Side-chain changes in a nanobody designed against SdhE

The site considered here on SdhE, an FAD assembly factor from Sphingomonadales, poses a problem of mixed chemistry: its helices and loops present nonpolar side chains next to charges and backbone groups, and a binder must compensate for whatever water it displaces from them. All structures and binding outcomes below come from prediction rather than measurement.

The target sequence is: MDAANDPVSPDHRLRRLRFRAWHRGTREADLMIGGFADRYAAGFTEAELCWFEALLDEQDVDVMGWAFGTIEAPEAFHGPMLDALRKLDYVAVAMR

The starting nanobody (VHH) is: AVQLQASGGGFVQPGGSLRLSCAASGFDVNRYVMGWFRQAPGKEREFVSAILWLQGTTYYADSVKGRFTISRDNSKNTVYLQMNSLRAEDTATYYCAALNVFLLFRFFEGEADYWGQGTQVTVSS

The two are predicted to dock like this:
């Protein structure tokens, strides 16, 4: 099959990823995980995309605990992407 | 007992500076977001600035960004707000507040577990 029939284009994959990030089911998880995706996902390498997609498969209470540092993340998630998630500098302050 | 002891308010001319302090006791600051709100007479209380104690990450309302700096001193469990380039519109009672860090986004909206008494800041010629 030629590349034109790829099941998920890079653009579609990014839109799906952002949709998943913003539809976690609680406002707090949406704001954290969606905010992270909005800030960083356009620049993700393939490895970073895979990392984030794996994160999106996890329970939000766990992801939030890892981000706030109240529980230890599994070693498979450790690295610069987890460090970026833990900074929490991508979360929006309530508007003016 | 939980206490947030705010101090450092005063009278200052436009363009001047003040430094507010908020000493915290009675809870584990590492589990909290702490910060400042302000309320001018006849207005709703509004968010000013916050810091995540553990991460050190800071947040600012757009109206104070670039002029105010929030910081903390782990040895004293104290949060500071350095206020520079003060304007008449900064006149308000300033309140220190703290909320469980899992509720960070509600802190930005004005929710807190604990509130300090408040310290008056007046900016006038």
């Amino acid at each position: 099959m030629d590349a034109a029939n790829d099941p998920v284009s890079p653009d579609h994959r990014l839109r799906r990823l952002r949709f998943r990030a913003w539809h976690r089911g609680t406002r707090e998880a949406d704001l954290m995980i969606g905010g992270f995706a909005d800030r960083y996902a356009a620049g993700f390498t393939e490895a970073e995309l895979c990392w984030f997609e794996a994160l999106l498969d996890e329970q939000d209470v766990d992801v939030m605990g890892w981000a706030f540092g109240t529980i230890e993340a599994p070693e498979a998630f450790h690295g610069p992407m987890l460090d970026a998630l833990r900074k929490l500098d991508y979360v929006a302050v309530a508007m003016r | 007992a939980v206490q947030l002891q705010a101090s450092g308010g005063g009278f200052v001319q436009p363009g001047g500076s003040l430094r507010l302090s908020c000493a915290a006791s009675g809870f584990d600051v590492n589990r909290y977001v702490m910060g400042w709100f302000r309320q001018a007479p006849g207005k709703e209380r509004e968010f000013v600035s916050a810091i995540l104690w553990l991460q050190g990450t800071t947040y600012y309302a757009d109206s104070v960004k670039g002029r105010f700096t929030i910081s903390r001193d782990n040895s004293k469990n104290t949060v500071y707000l350095q206020m520079n380039s003060l304007r008449a519109e900064d006149t308000a009672t300033y309140y220190c507040a703290a909320l469980n860090v899992f509720l960070l986004f509600r802190f930005f909206e004005g929710e807190a577990d604990y509130w300090g008494q408040g310290t008056q800041v007046t900016v006038s010629s």

Numbering is sequential along each chain. The nanobody's CDR3 loop meets the helices bearing target E28, L31, M32, M64 and F68, while CDR2 lies along target K87 to V93. Each design is made from, and compared with, the best so far, called the baseline. Changes carry forward only when a design becomes the new baseline.

The first design makes the change F105N in CDR3, replacing a ring that rests against target E28, L31, M32 and V91. The result is a large predicted loss, and the complex can no longer be modelled with confidence. A small, polar amide probably cannot cover this mostly nonpolar patch.

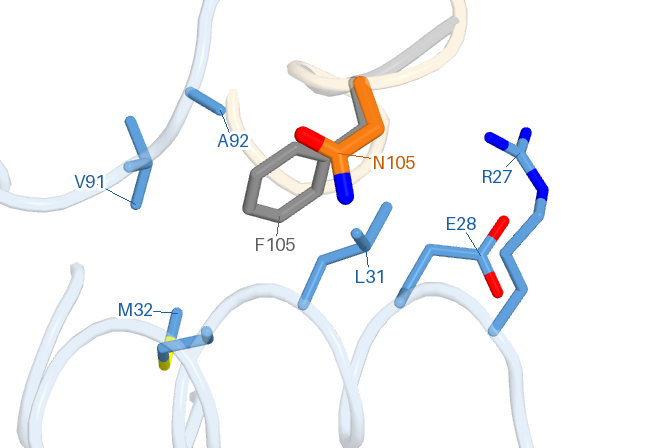
F105N laid onto the baseline pose near target L31, M32 and V91, with the old side chain gray, the new one orange and target residues blue. The close-ups each come from a single predicted structure, whose polar contacts are dashed; a bond that most other predictions lack is treated as absent in the text.

The next design pairs Q55L in CDR2 with F105L. Binder Q55 only grazes target A67, F68, R86 and L88, while F105 covers the patch around target L31. The predicted effect is about neutral, and the baseline stands. L55 meets target F68 and R86, and L105 keeps only target L31 and V91. Leucine may be an adequate nonpolar substitute, or the changes may offset each other.

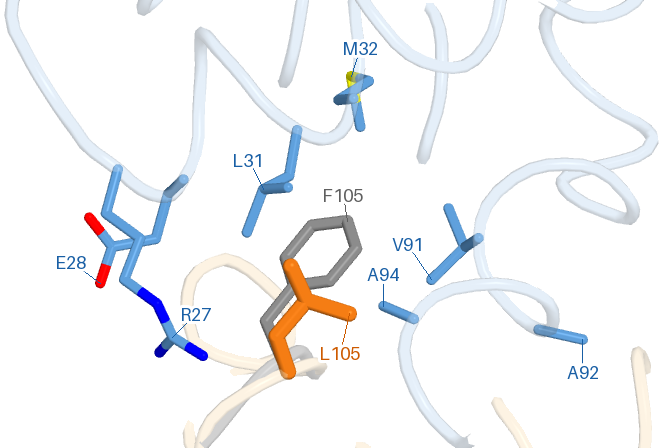
F105L beside target E28, L31, M32 and V91.

F102A and F105K together replace two CDR3 rings, the first touching target M64, F68 and T70, the second the L31 patch. The modelled interaction gets much weaker, and no reliable arrangement emerges. Lost nonpolar surface and a charge placed among nonpolar groups could both contribute.

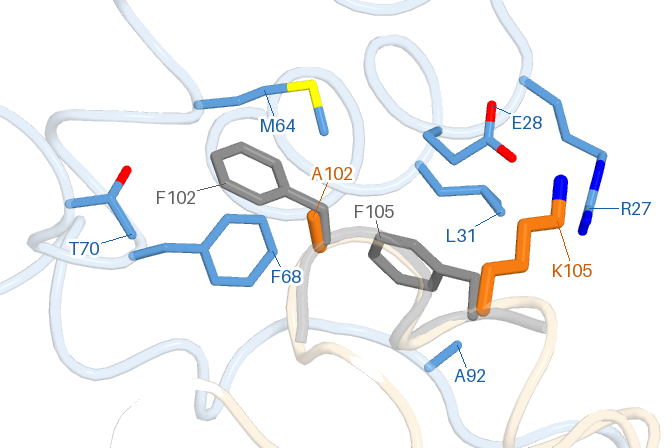
F102A and F105K laid onto the baseline pose near target E28, L31, M64 and F68.

E109T replaces the CDR3 glutamate that forms a salt bridge with target R27. Predicted binding is essentially unchanged, and the change is not kept. Threonine makes no persistent target contact, so the bridge seems to add little net benefit, as is common where water competes for both charges.

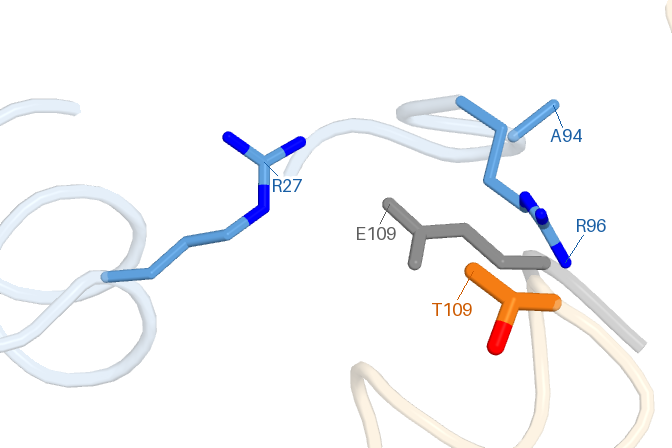
E109T with target R27, A94 and R96.

In CDR2, T57I replaces a threonine that hydrogen-bonds to the backbone of target K87 and touches target D89. The change is computed to be favorable, and this design becomes the baseline. I57 lies against target L88, binder L52 shifts from that leucine to target F68, and binder L54 reaches target G69 and T70. Better nonpolar packing across the loop probably outweighs the lost hydrogen bond.

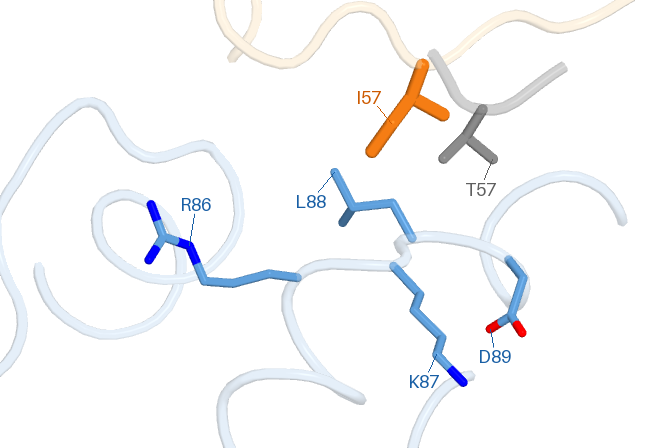
T57I beside target K87, L88 and D89.

F102L alters the ring that, in this baseline, spans target V61, M64, G65 and F68. The predicted effect is negative. Leucine retains only M64 and F68, and binder L54 loses target T70. A broad, flat ring likely covers the helix better, particularly where glycine leaves its surface open.

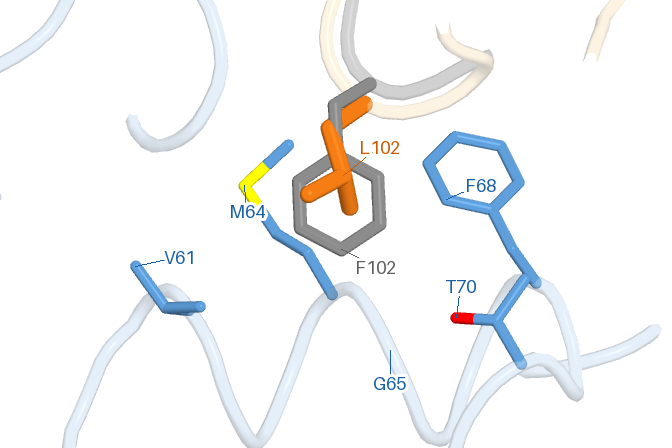
F102L against target V61, M64, G65 and F68.

Another design combines F102M, L104P and F105Y in CDR3. Binder F102 and L104 share target F68, and F105 now touches target L31, M32, V91 and A94. A large predicted loss follows, with the nanobody's placement uncertain. Proline may distort the loop and the tyrosine hydroxyl may suit the patch poorly, but the three effects cannot be separated.

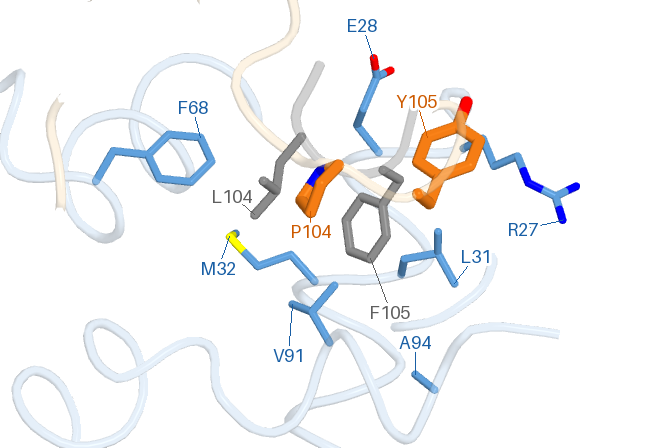
F105Y and L104P with target L31, M32, F68 and V91.

F105D exchanges the ring on target L31, M32, V91 and A94 for a carboxylate. This is computed to be strongly unfavorable, and it yields no trustworthy complex. As with asparagine, the likely cause is a short polar group facing nonpolar surface, perhaps compounded by repulsion from target E28.

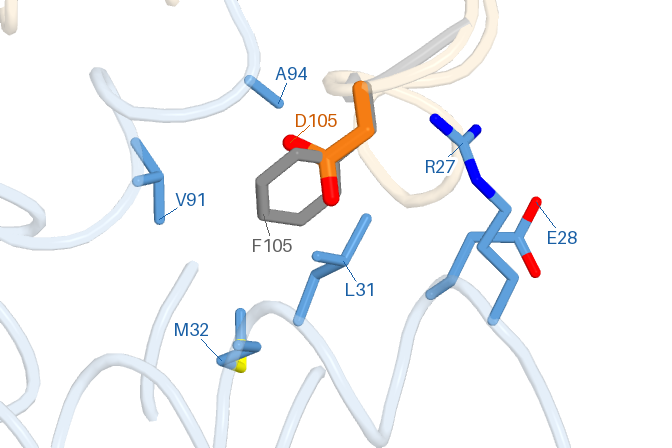
F105D laid onto the baseline pose near target E28, L31, M32 and V91.

I57F, F105D and E109W alter the contacts with target L88, the L31 patch and R27, respectively. The predicted effect is strongly negative, and the binding geometry is unresolved. Because F105D alone produces such a loss, the design says little about the two new aromatic residues.

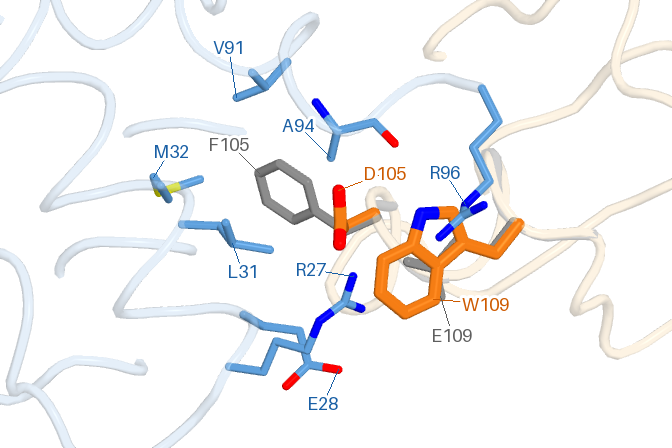
F105D and E109W laid onto the baseline pose near target R27, L31, M32 and R96.

F108Y adds a hydroxyl to the CDR3 ring lying on target V91, A94 and M95. The modelled interaction gets weaker. Tyrosine keeps only M95, possibly because the ring shifts to keep its hydroxyl in water.

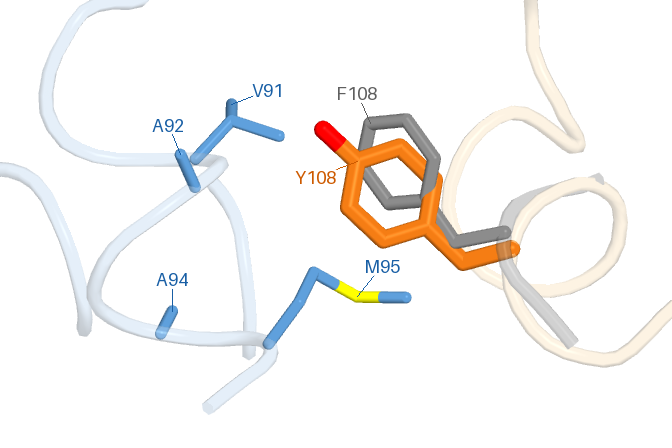
F108Y beside target V91, A94 and M95.

The next design carries I57W, Y59E and F102N. Binder I57 touches target L88, its CDR2 neighbor Y59 hydrogen-bonds to that leucine's backbone and touches target V91 and M95, and F102 covers the helix around target G65. The outcome is a predicted loss. W57 contacts target L88 and V91 and bonds to the L88 backbone, but E59 and N102 only brush the target. The tryptophan's contacts apparently cannot make up for two missing rings.

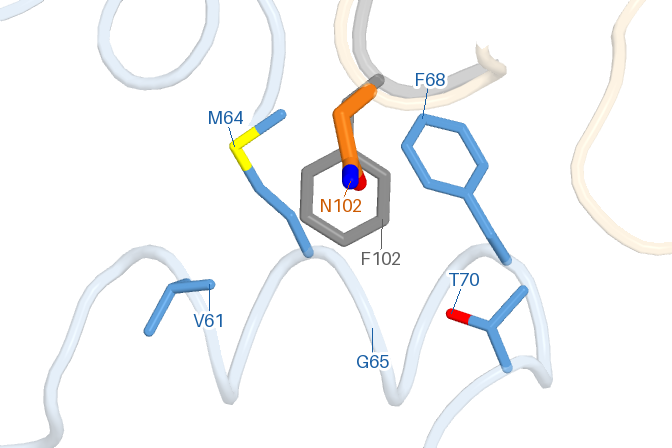
F102N with target V61, M64, G65 and F68.

I57Q and R106H replace the isoleucine on target L88 and a CDR3 arginine salt-bridged to target E28. The pair is computed to be unfavorable. Q57 touches target L88 and D89, H106 hydrogen-bonds to E28, and neighboring contacts rearrange. A polar amide may suit L88 less well than isoleucine does, although neither change is isolated.

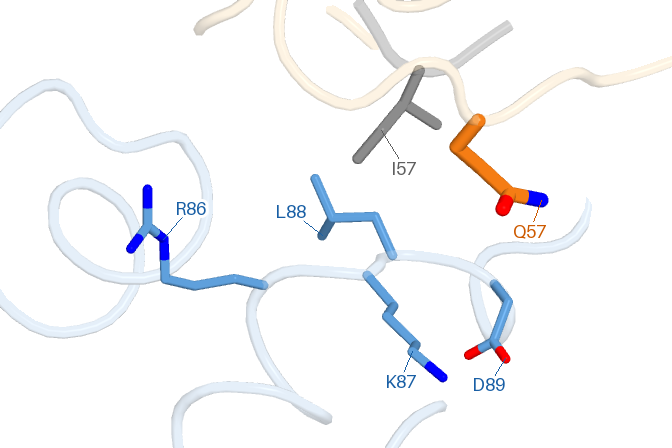
I57Q beside target K87, L88 and D89.

Y59L is combined with V101R, changing the tyrosine on target L88, V91 and M95 and a CDR3 valine on target F68. The modelled interaction weakens greatly, leaving no dependable pose. Leucine cannot supply the tyrosine's hydrogen bond, and arginine brings bulk and charge to a nonpolar contact, so either could be responsible.

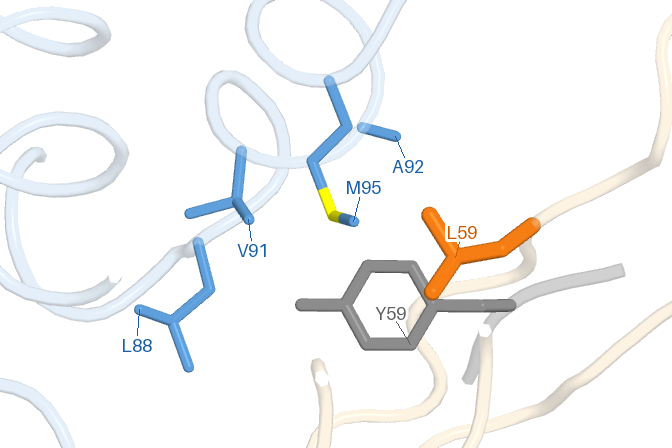
Y59L with target L88, V91, A92 and M95.

L52H, L54K and F102V affect adjoining contacts: binder L52 touches target F68, L54 touches target G69 and T70, and F102 lies along the helix leading to them. The predicted loss is large, and no convincing complex forms in the model. More polar CDR2 residues and a smaller side chain at 102 plausibly strip away the nonpolar cover around target F68.

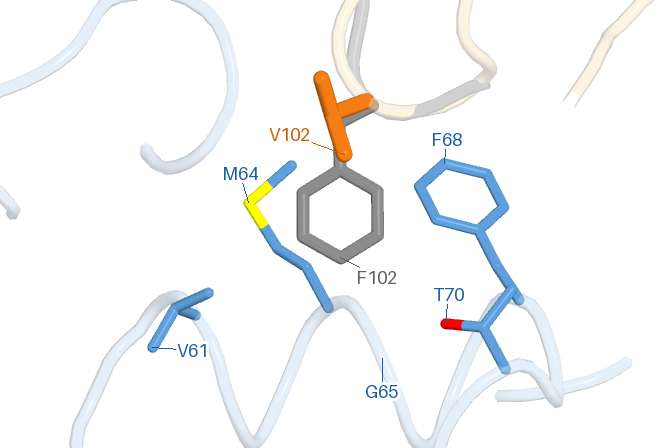
F102V laid onto the baseline pose near target V61, M64, G65 and F68.

F105M and F108W replace the ring on the target's L31 patch and the ring on target V91, A94 and M95. The modelled interaction gets stronger, and both changes enter the baseline. M105 contacts target E28, L31, M32 and V91, W108 contacts target V91 and M95, and binder Y59 adds target A92. Methionine seems to preserve the nonpolar fit, while the indole may offer a broader packing surface than phenylalanine or tyrosine.

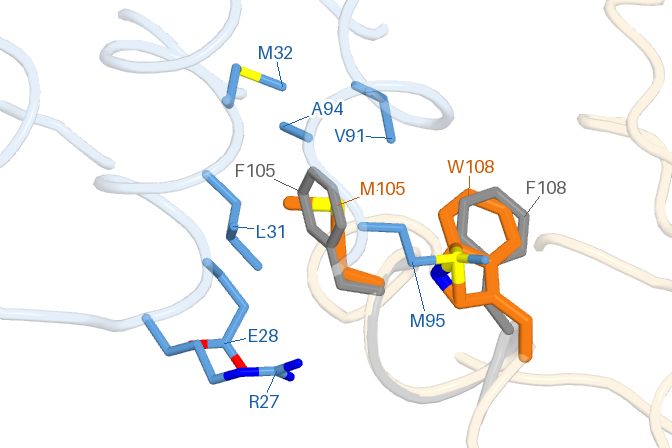
F105M and F108W with target L31, M32, V91 and M95.

M105F restores phenylalanine in place of the methionine on target E28, L31, M32 and V91. It is computed to be roughly neutral, so the baseline keeps methionine. F105 trades target E28 for A94, and W108 exchanges its packing on target V91 for a hydrogen bond to that residue's backbone. Since both side chains serve about equally at 105, the preceding gain probably comes from F108W.

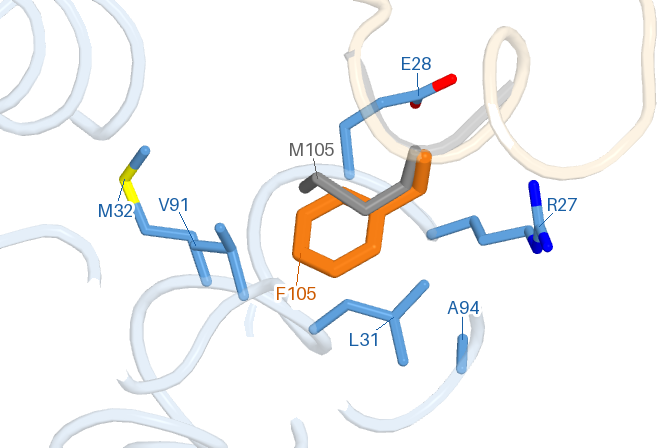
M105F beside target L31, M32, V91 and A94.

M105F is then combined with R106A and E109D, altering the methionine on the L31 patch and the residues salt-bridged to target E28 and R27. The result is a predicted gain, and all three changes join the baseline. The backbones of F105 and A106 hydrogen-bond to target E28, D109 keeps the bridge to R27, and W108 bonds to the backbone of target V91. As M105F alone is neutral, the gain appears to require R106A, E109D or both, whose shorter side chains may let the loop settle against E28.

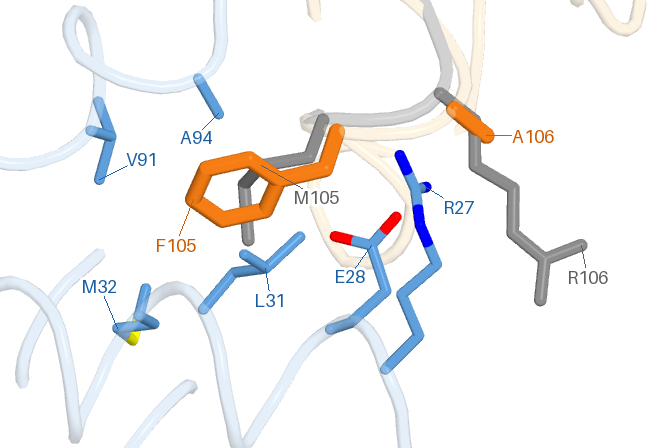
M105F and R106A with target R27, E28, L31 and M32.

Q55V, V101W and D109Q are made together. Binder Q55 now touches target F68 and hydrogen-bonds to its backbone, V101 touches the same residue, and D109 pairs with target R27. The combination is computed to be highly unfavorable, with no well-defined placement. Since threonine is tolerated at 109 in an earlier design, crowding by tryptophan or loss of the glutamine's hydrogen bond seems the likelier cause.

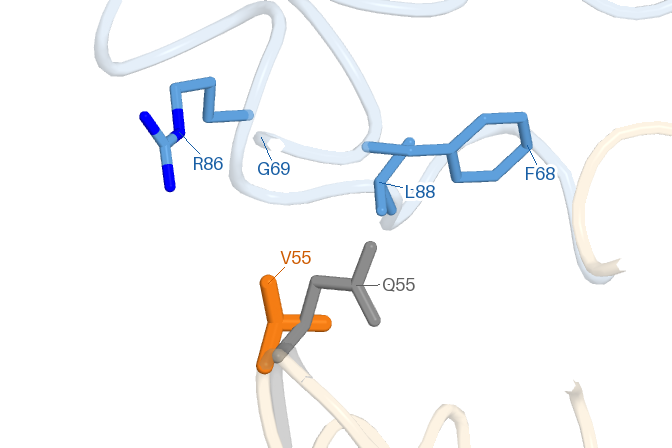
Q55V laid onto the baseline pose near target F68, G69, R86 and L88.

The best design overall differs from the start by T57I, R106A, F108W and E109D. Its predicted binding is far better than that of the starting nanobody, and its interface is modelled with confidence.

Its sequence is: AVQLQASGGGFVQPGGSLRLSCAASGFDVNRYVMGWFRQAPGKEREFVSAILWLQGITYYADSVKGRFTISRDNSKNTVYLQMNSLRAEDTATYYCAALNVFLLFAFWDGEADYWGQGTQVTVSS

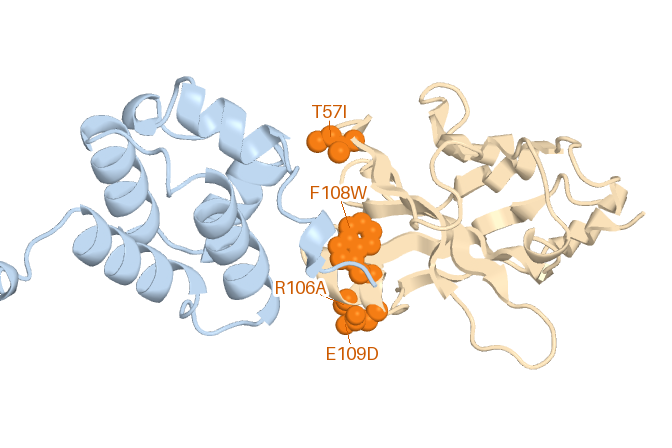
The whole final complex, with SdhE pale blue, the nanobody pale orange and the side chains that differ from the start as orange spheres.

The predictions favor a binder that covers three largely nonpolar areas of SdhE. The patch formed by target L31, M32 and V91 calls for a sizeable hydrophobic residue at binder position 105, either phenylalanine or methionine, and possibly leucine. The helix from target V61 to F68 favors phenylalanine at 102, with binder L52, V101 and L104 gathered around F68, although those three are changed only in combinations. The stretch from target L88 to M95 favors isoleucine at 57 and tryptophan at 108, alongside binder Y59, which supplies packing and a hydrogen bond to the target backbone.

Salt bridges appear less important: the best design meets target E28 with its CDR3 backbone, carrying alanine at 106, and the acid at 109 can be dispensable. The predictions argue against polar or charged residues at 105, smaller side chains at 102 and tyrosine at 108, and, more tentatively, against proline at 104 or added bulk and charge around target F68.